Mutating a nanobody against a bacterial XRE family regulator

A tryptophan, with its broad double ring, is the most distinctive residue of the site considered here. It sits in a helix of the target, a bacterial transcriptional regulator of the XRE family. The structures and changes in binding described below were all computed, and none was measured.

The target sequence: MEKITKSSGNVFKDLGFKPEESAIYTLRAELMSNLRKTIREREWTQETAAKTLGIGQSRVSDLMRGKWEKFSLDMLITLATRAGKHIDITVT

The starting nanobody (VHH): QLQLVESGGGLVQAGGSLRLSCTASGSAQIMGWFRQGPGKEREFVAVIIIAGGDPYYVDSVKGRFTISRDNAKNTLYLQMNSLKSEDTAVYYCAAARSFPVQLIYWGKGTRVTVSS

Co-folded model of the target and the binder:
Amino acid sequence: MEKITKSSGNVFKDLGFKPEESAIYTLRAELMSNLRKTIREREWTQETAAKTLGIGQSRVSDLMRGKWEKFSLDMLITLATRAGKHIDITVT
Amino acid sequence: QLQLVESGGGLVQAGGSLRLSCTASGSAQIMGWFRQGPGKEREFVAVIIIAGGDPYYVDSVKGRFTISRDNAKNTLYLQMNSLKSEDTAVYYCAAARSFPVQLIYWGKGTRVTVSS
């Protein structure tokens, strides 16, 4: 068996989550990844990120470590918007 | 790279219990267990998001298996109770490091044999 496999594009489904859970978790994961990437690209210190995002530095540390359970979908949308991101959701 | 090492497999009587462990060489955001019985395709068993959320189980193990995590040790557990012969399989630990996930990491597997 291979020790590493590529994701199908929906890791939550690959790991057995139900479709409704996968949809929410995927959105949270994508927003969190985007925020972490933005912070790295803009070369913000945790202090600068905290000020810009309106959260404590320990919260920024949690974000950079990927502790997504501490960030609801609502919070991630708020933080992404404060970082200047435009968020569109398409339902088909 | 993330390495996963399973342990705890073995021979057990039907109705018995085993506890599997999986130690990760680094942090992961999602971990779970899969199994492959003789002549069968690998199937999902259980999964958790490491830092929260309710675990999710395949229906055939609900009430008998419990997945849990020791975050300080980067170790995932699967407590298997009321084992049946149909639970005989090689059990694989699986993990994803972060989001978005492009890669799923697998352990080498640990064999569980349930005898009647």

Numbering runs sequentially along each chain, without an antibody scheme, and residues belong to the nanobody unless assigned to the target. Each variant was made from the template, meaning the best design so far. The starting nanobody could not be placed reliably on the target, so it had no trustworthy contacts.

The first variant, Y105F at the end of the third binding loop (CDR3), left predicted affinity about the same. It removed a hydroxyl and kept the aromatic ring, and the binding orientation remained uncertain.

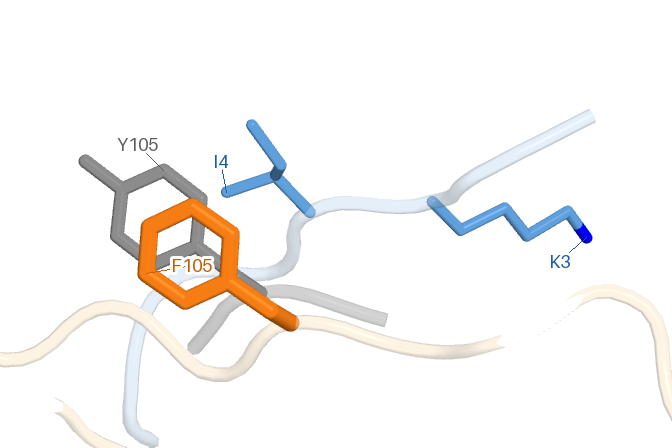
Y105F is shown near target K3 and I4, with the old side chain gray, the new one orange and target residues blue. Dashes in these pictures mark polar contacts in a single prediction; the text counts only contacts that most of the models share.

V47W, in the strand leading into CDR2, weakened predicted binding. Tryptophan needs much more room than valine, but without a reliable complex no particular clash could be blamed.

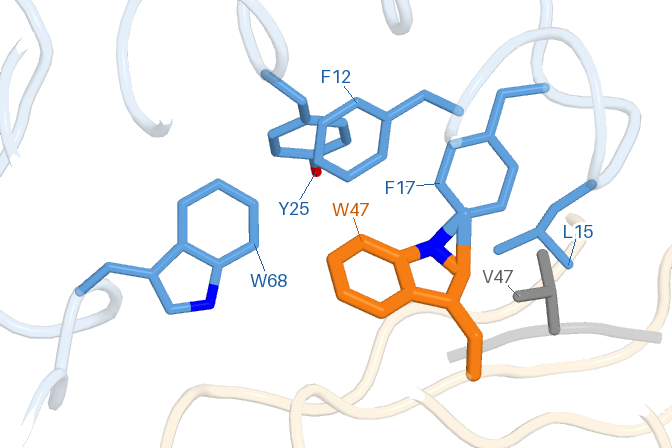
V47W is shown with target F12, L15, F17, Y25 and W68.

A51D in CDR2, combined with V101S and L103T in CDR3, ranked about level with the template. Adding a negative charge and making two hydrophobic positions polar did not settle the nanobody on the target.

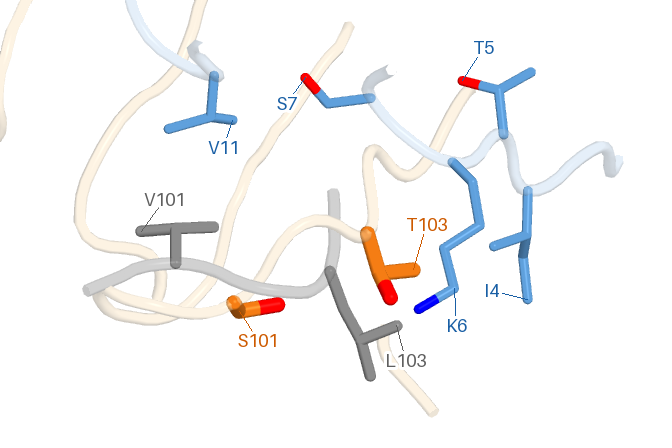
L103T and V101S appear with target I4, T5, K6, S7 and V11.

With V47L, predicted affinity decreased. Again there were no dependable contacts to read. Both larger replacements had now ranked lower, which suggested that the position suited valine's compact, branched shape, a common fit for a strand.

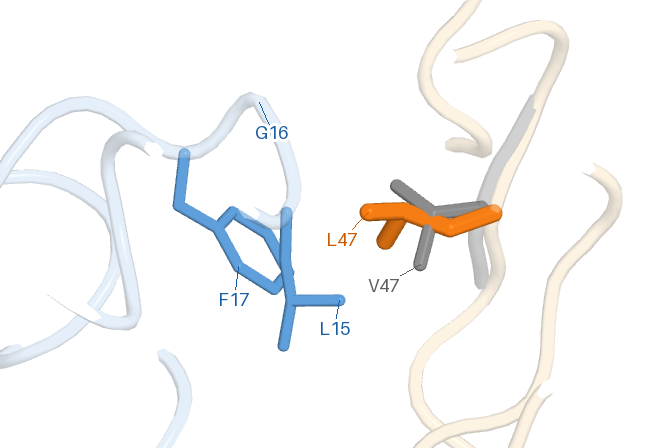
V47L is shown near target L15, G16 and F17, with the old binder laid onto the new pose.

A51N and G52R in CDR2, together with P100S in CDR3, made little difference to predicted binding. Replacing glycine restricts a backbone and replacing proline frees it, yet the binding mode stayed unresolved.

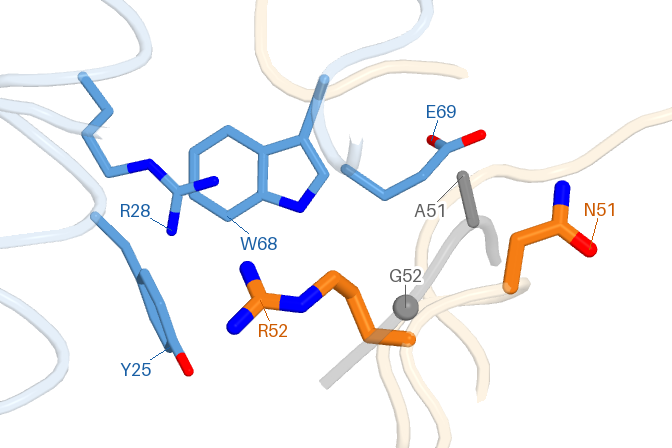
A51N and G52R appear with target Y25, R28, W68 and E69.

I104A, late in CDR3, was predicted to impair binding. Cutting isoleucine back to a methyl group may have removed useful hydrophobic surface, although neither model was reliable enough to identify a partner.

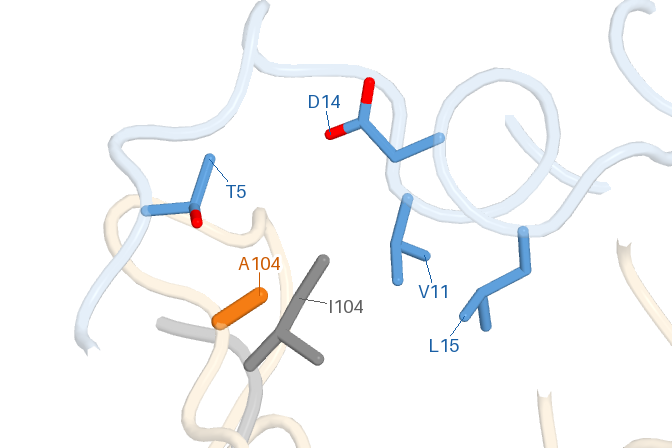
I104A is shown with target T5, V11, D14 and L15.

The variant carrying I30L in CDR1, A51S and L103W ranked lower. With all three loops changed and the placement still uncertain, the loss could not be assigned to one mutation.

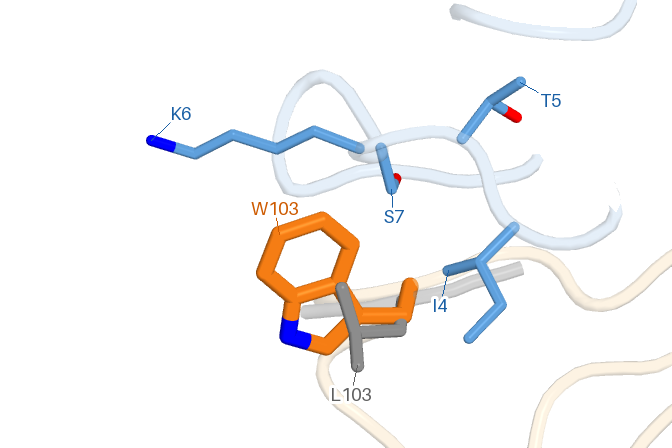
L103W is shown near target I4, T5, K6 and S7, with the old binder laid onto the new pose.

I30F alone left predicted affinity essentially unchanged. An aromatic ring in place of the aliphatic side chain brought no clearer orientation.

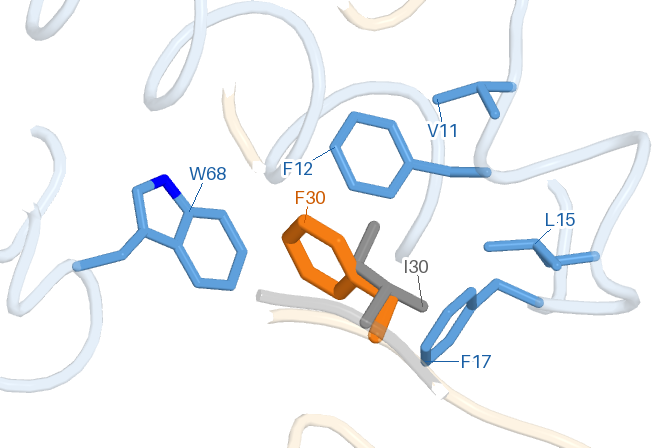
I30F appears with target V11, F12, L15, F17 and W68.

Q29M in CDR1, A94V at the base of CDR3 and L103T together had no clear effect on predicted binding. The complex remained poorly defined, and the starting sequence was still the template.

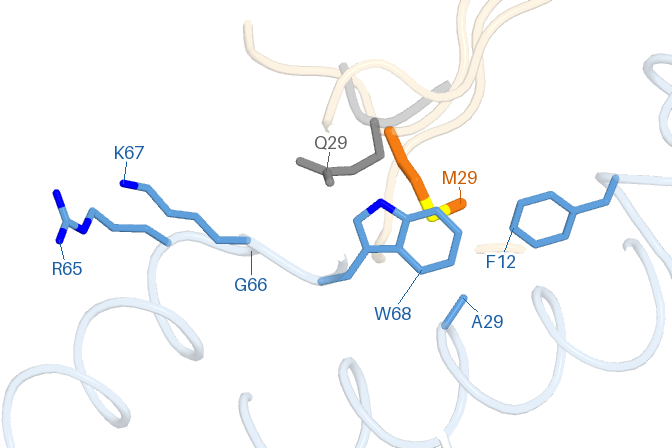
Q29M is shown with target F12, A29, R65, G66, K67 and W68.

S98G, in CDR3, increased predicted affinity and became the template. The nanobody now had a defined placement, but G98 made no consistent contact with the target, so its own contacts did not explain the gain. Glycine permits backbone angles that serine disfavors, and it may have let the loop adopt a shape that presented its other residues to the target.

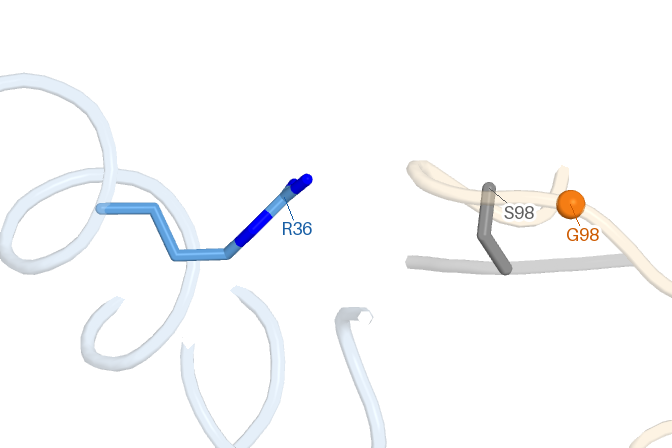
S98G is shown with target R36.

I104E made predicted binding far weaker. In the template, I104 lay against target V11 and L15, while its backbone formed a hydrogen bond with the backbone of target T5, in a strand. With glutamate, the defined placement was lost. Burying a charge beside hydrophobic residues is costly, and the earlier alanine result was also consistent with a need for a sizeable nonpolar side chain here.

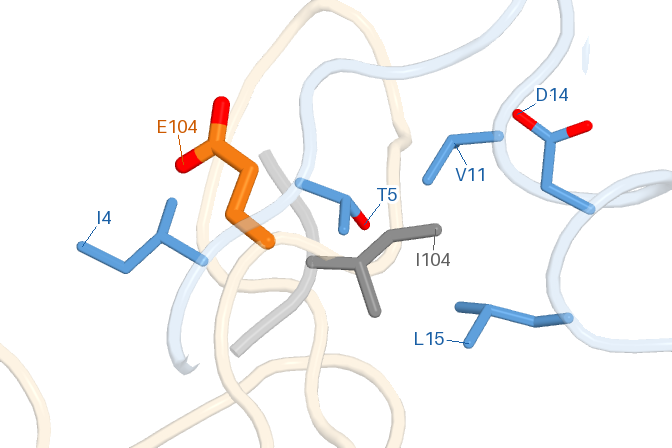
I104E is laid onto the earlier design's pose, near target I4, T5, V11, D14 and L15.

Combining I30P with the CDR3 mutations A96F and L103N sharply decreased predicted affinity. I30 had nestled among target F12, L15, F17 and W68, L103 had rested on target I4 and K6, and A96 had only grazed target V11 and L15. The variant could no longer be placed reliably. Proline may have distorted CDR1, and asparagine may have given up hydrophobic contact, but the three effects could not be separated.

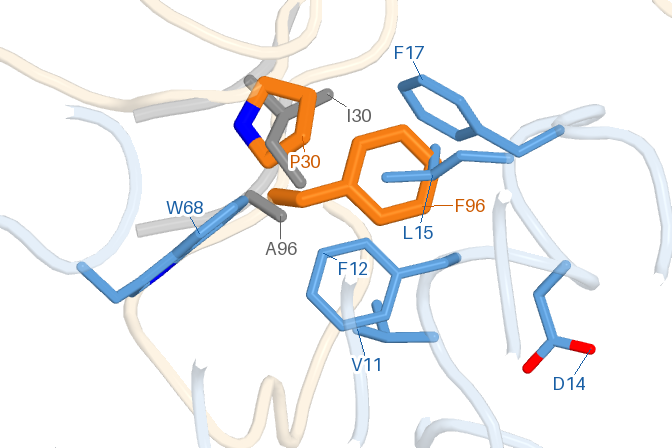
I30P and A96F are laid onto the earlier design's pose, near target V11, F12, D14, L15, F17 and W68.

A51D, A96F and P100R together were predicted to improve binding, and all three joined S98G in the template. F96 pressed against target V11 and D14, where alanine had hardly reached the surface. P100 had lacked a consistent partner, whereas R100 lay along target T26 and E30 and formed a salt bridge with the latter. Position 51 exchanged contact with target E69 for a backbone-mediated hydrogen bond with target R36.

The nanobody also shifted. I30 moved from target F12 and L15 to target V11, V47 reached target L15, I49 reached target F12, and Q29 lost its hydrogen bond to the backbone of target G66. Fuller packing and a complementary charge pair were plausible reasons for the gain, though no mutation was isolated. A96F had also been part of the preceding large loss, which illustrates why a combination's outcome cannot be applied to each of its members.

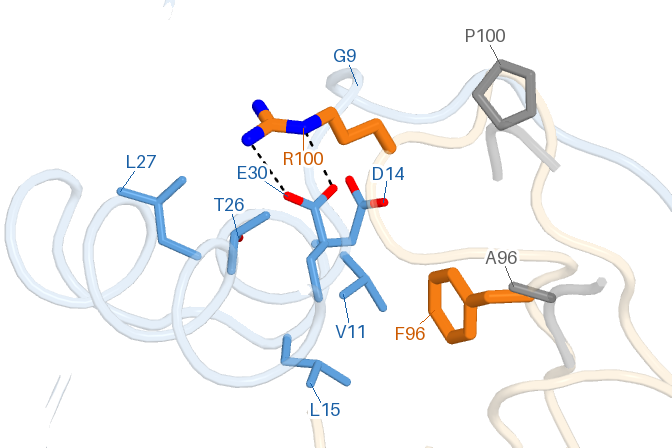
P100R and A96F are shown near target V11, D14, L15, T26 and E30, with the old binder laid onto the new pose.

With P55T, in CDR2, predicted binding became far stronger, and the mutation was carried forward. Proline had made no lasting target contact, while T55 formed a backbone-mediated hydrogen bond with target W68. Unlike proline, threonine has a backbone NH and no ring to restrain the chain, so the benefit may have come more from the backbone than from the new side chain.

The effects spread beyond that position. D51 gained packing and a hydrogen bond with target S33, and framework residue F44 met target F17. Meanwhile I49 left target F12, and I50 left target A29 and W68. The rearrangement appeared to more than repay those lost hydrophobic contacts.

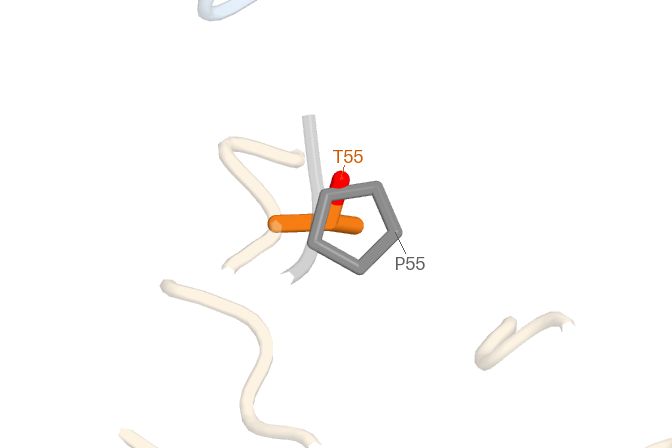
P55T is shown in close-up, with no target residue near enough to be drawn.

F96G ranked far below the template. It deleted the ring that had rested on target V11 and D14, and the orientation became uncertain again. This single mutation supported an important role for F96 in the template, although the flexibility of glycine could have added to the cost of the lost packing.

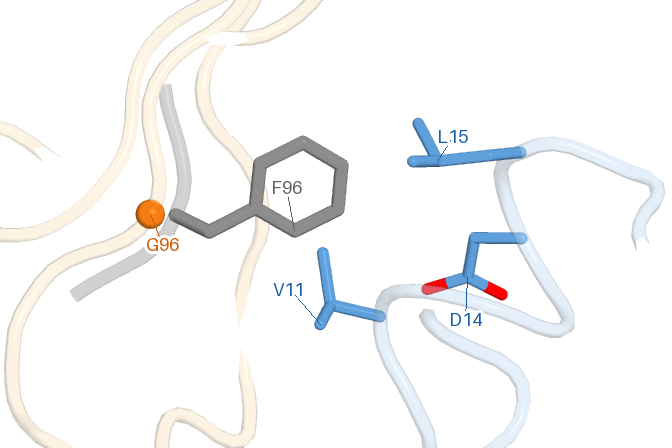
F96G is laid onto the earlier design's pose, near target V11, D14 and L15.

Predicted affinity fell steeply with F96M, F99Y and R100Q, all in CDR3. In the template, F99 had fitted among target V11, A29, E30 and S33 and shared a backbone hydrogen bond with target V11. F96 had covered target V11 and D14, and R100 had touched target T26 and paired with target E30. No reliable complex remained. Each exchange looked mild, but together they removed a ring, added a hydroxyl at a packed position and neutralized one partner of a salt bridge. Any of these could have contributed.

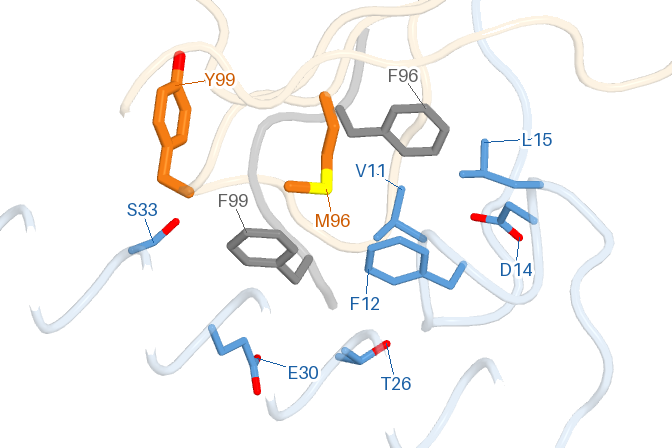
F99Y and F96M are laid onto the earlier design's pose, near target V11, F12, D14, L15, T26, E30 and S33.

I49E, in CDR2, was predicted to impair binding severely. Isoleucine had only brushed target A29, S33 and R36, whereas glutamate formed a salt bridge with target R36. D51 also gained a salt bridge with target R40, and D54 met target W68. However, D51 lost its packing and hydrogen bond with target S33, along with its backbone-mediated bond to target R40. D51 and D54 already paired with target R36 in the template, so a third acidic group may have crowded like charges and disturbed the loop. New salt bridges did not guarantee stronger predicted binding.

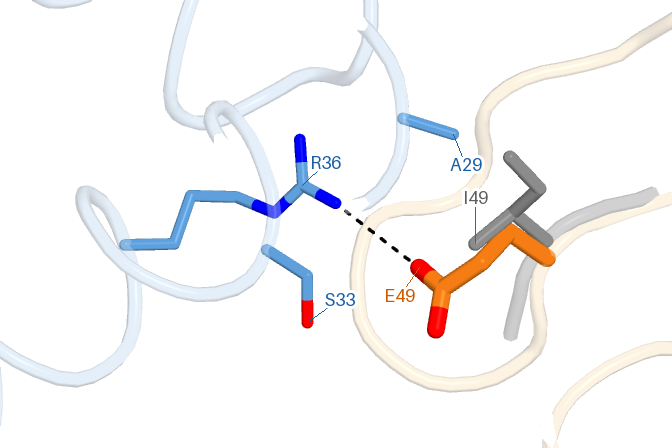
I49E is shown with target A29, S33 and R36.

The best design overall was the template carrying A51D, P55T, A96F, S98G and P100R. It ranked far higher than the starting nanobody, and its interface was predicted with confidence.

Its sequence: QLQLVESGGGLVQAGGSLRLSCTASGSAQIMGWFRQGPGKEREFVAVIIIDGGDTYYVDSVKGRFTISRDNAKNTLYLQMNSLKSEDTAVYYCAAFRGFRVQLIYWGKGTRVTVSS

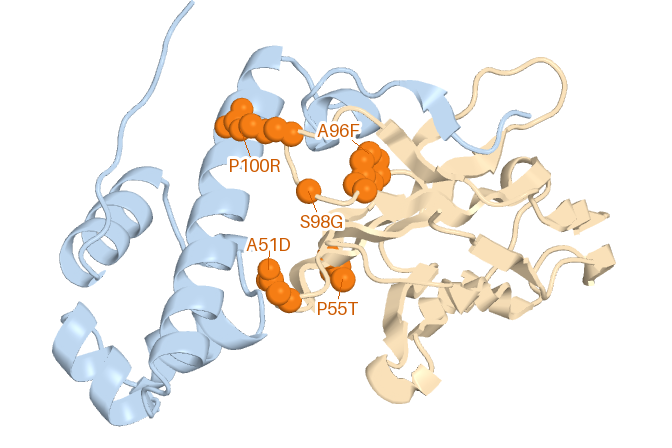
The whole final complex is shown with the target pale blue, the binder pale orange and the side chains that differ from the start as orange spheres.

Against this target, the predictions favored a CDR3 with phenylalanines at 96 and 99 around target V11, glycine at 98, and arginine at 100 facing target E30. Further along, Q102, I104 and W106 paired backbone to backbone with target S7, T5 and K3, while L103, Y105 and W106 covered target I4. In CDR2, the favored design placed aspartates at 51 and 54 against target R36 and had threonine in place of proline at 55, bonded to target W68. Aromatic and aliphatic side chains completed the modelled interface, with Y56 on target F12 and W68, and F34, F44 and V47 on target L15. Several of these positions were never mutated, so their roles rested on modelled contacts alone.

The predictions disfavored a small or acidic residue at 104, leucine or tryptophan at 47, glycine at 96 and an extra negative charge at 49. Overall, they favored keeping the hydrophobic surface around target V11 and L15 covered, matching target E30 and R36 with opposite charges without crowding them, and leaving the loops free to make backbone hydrogen bonds.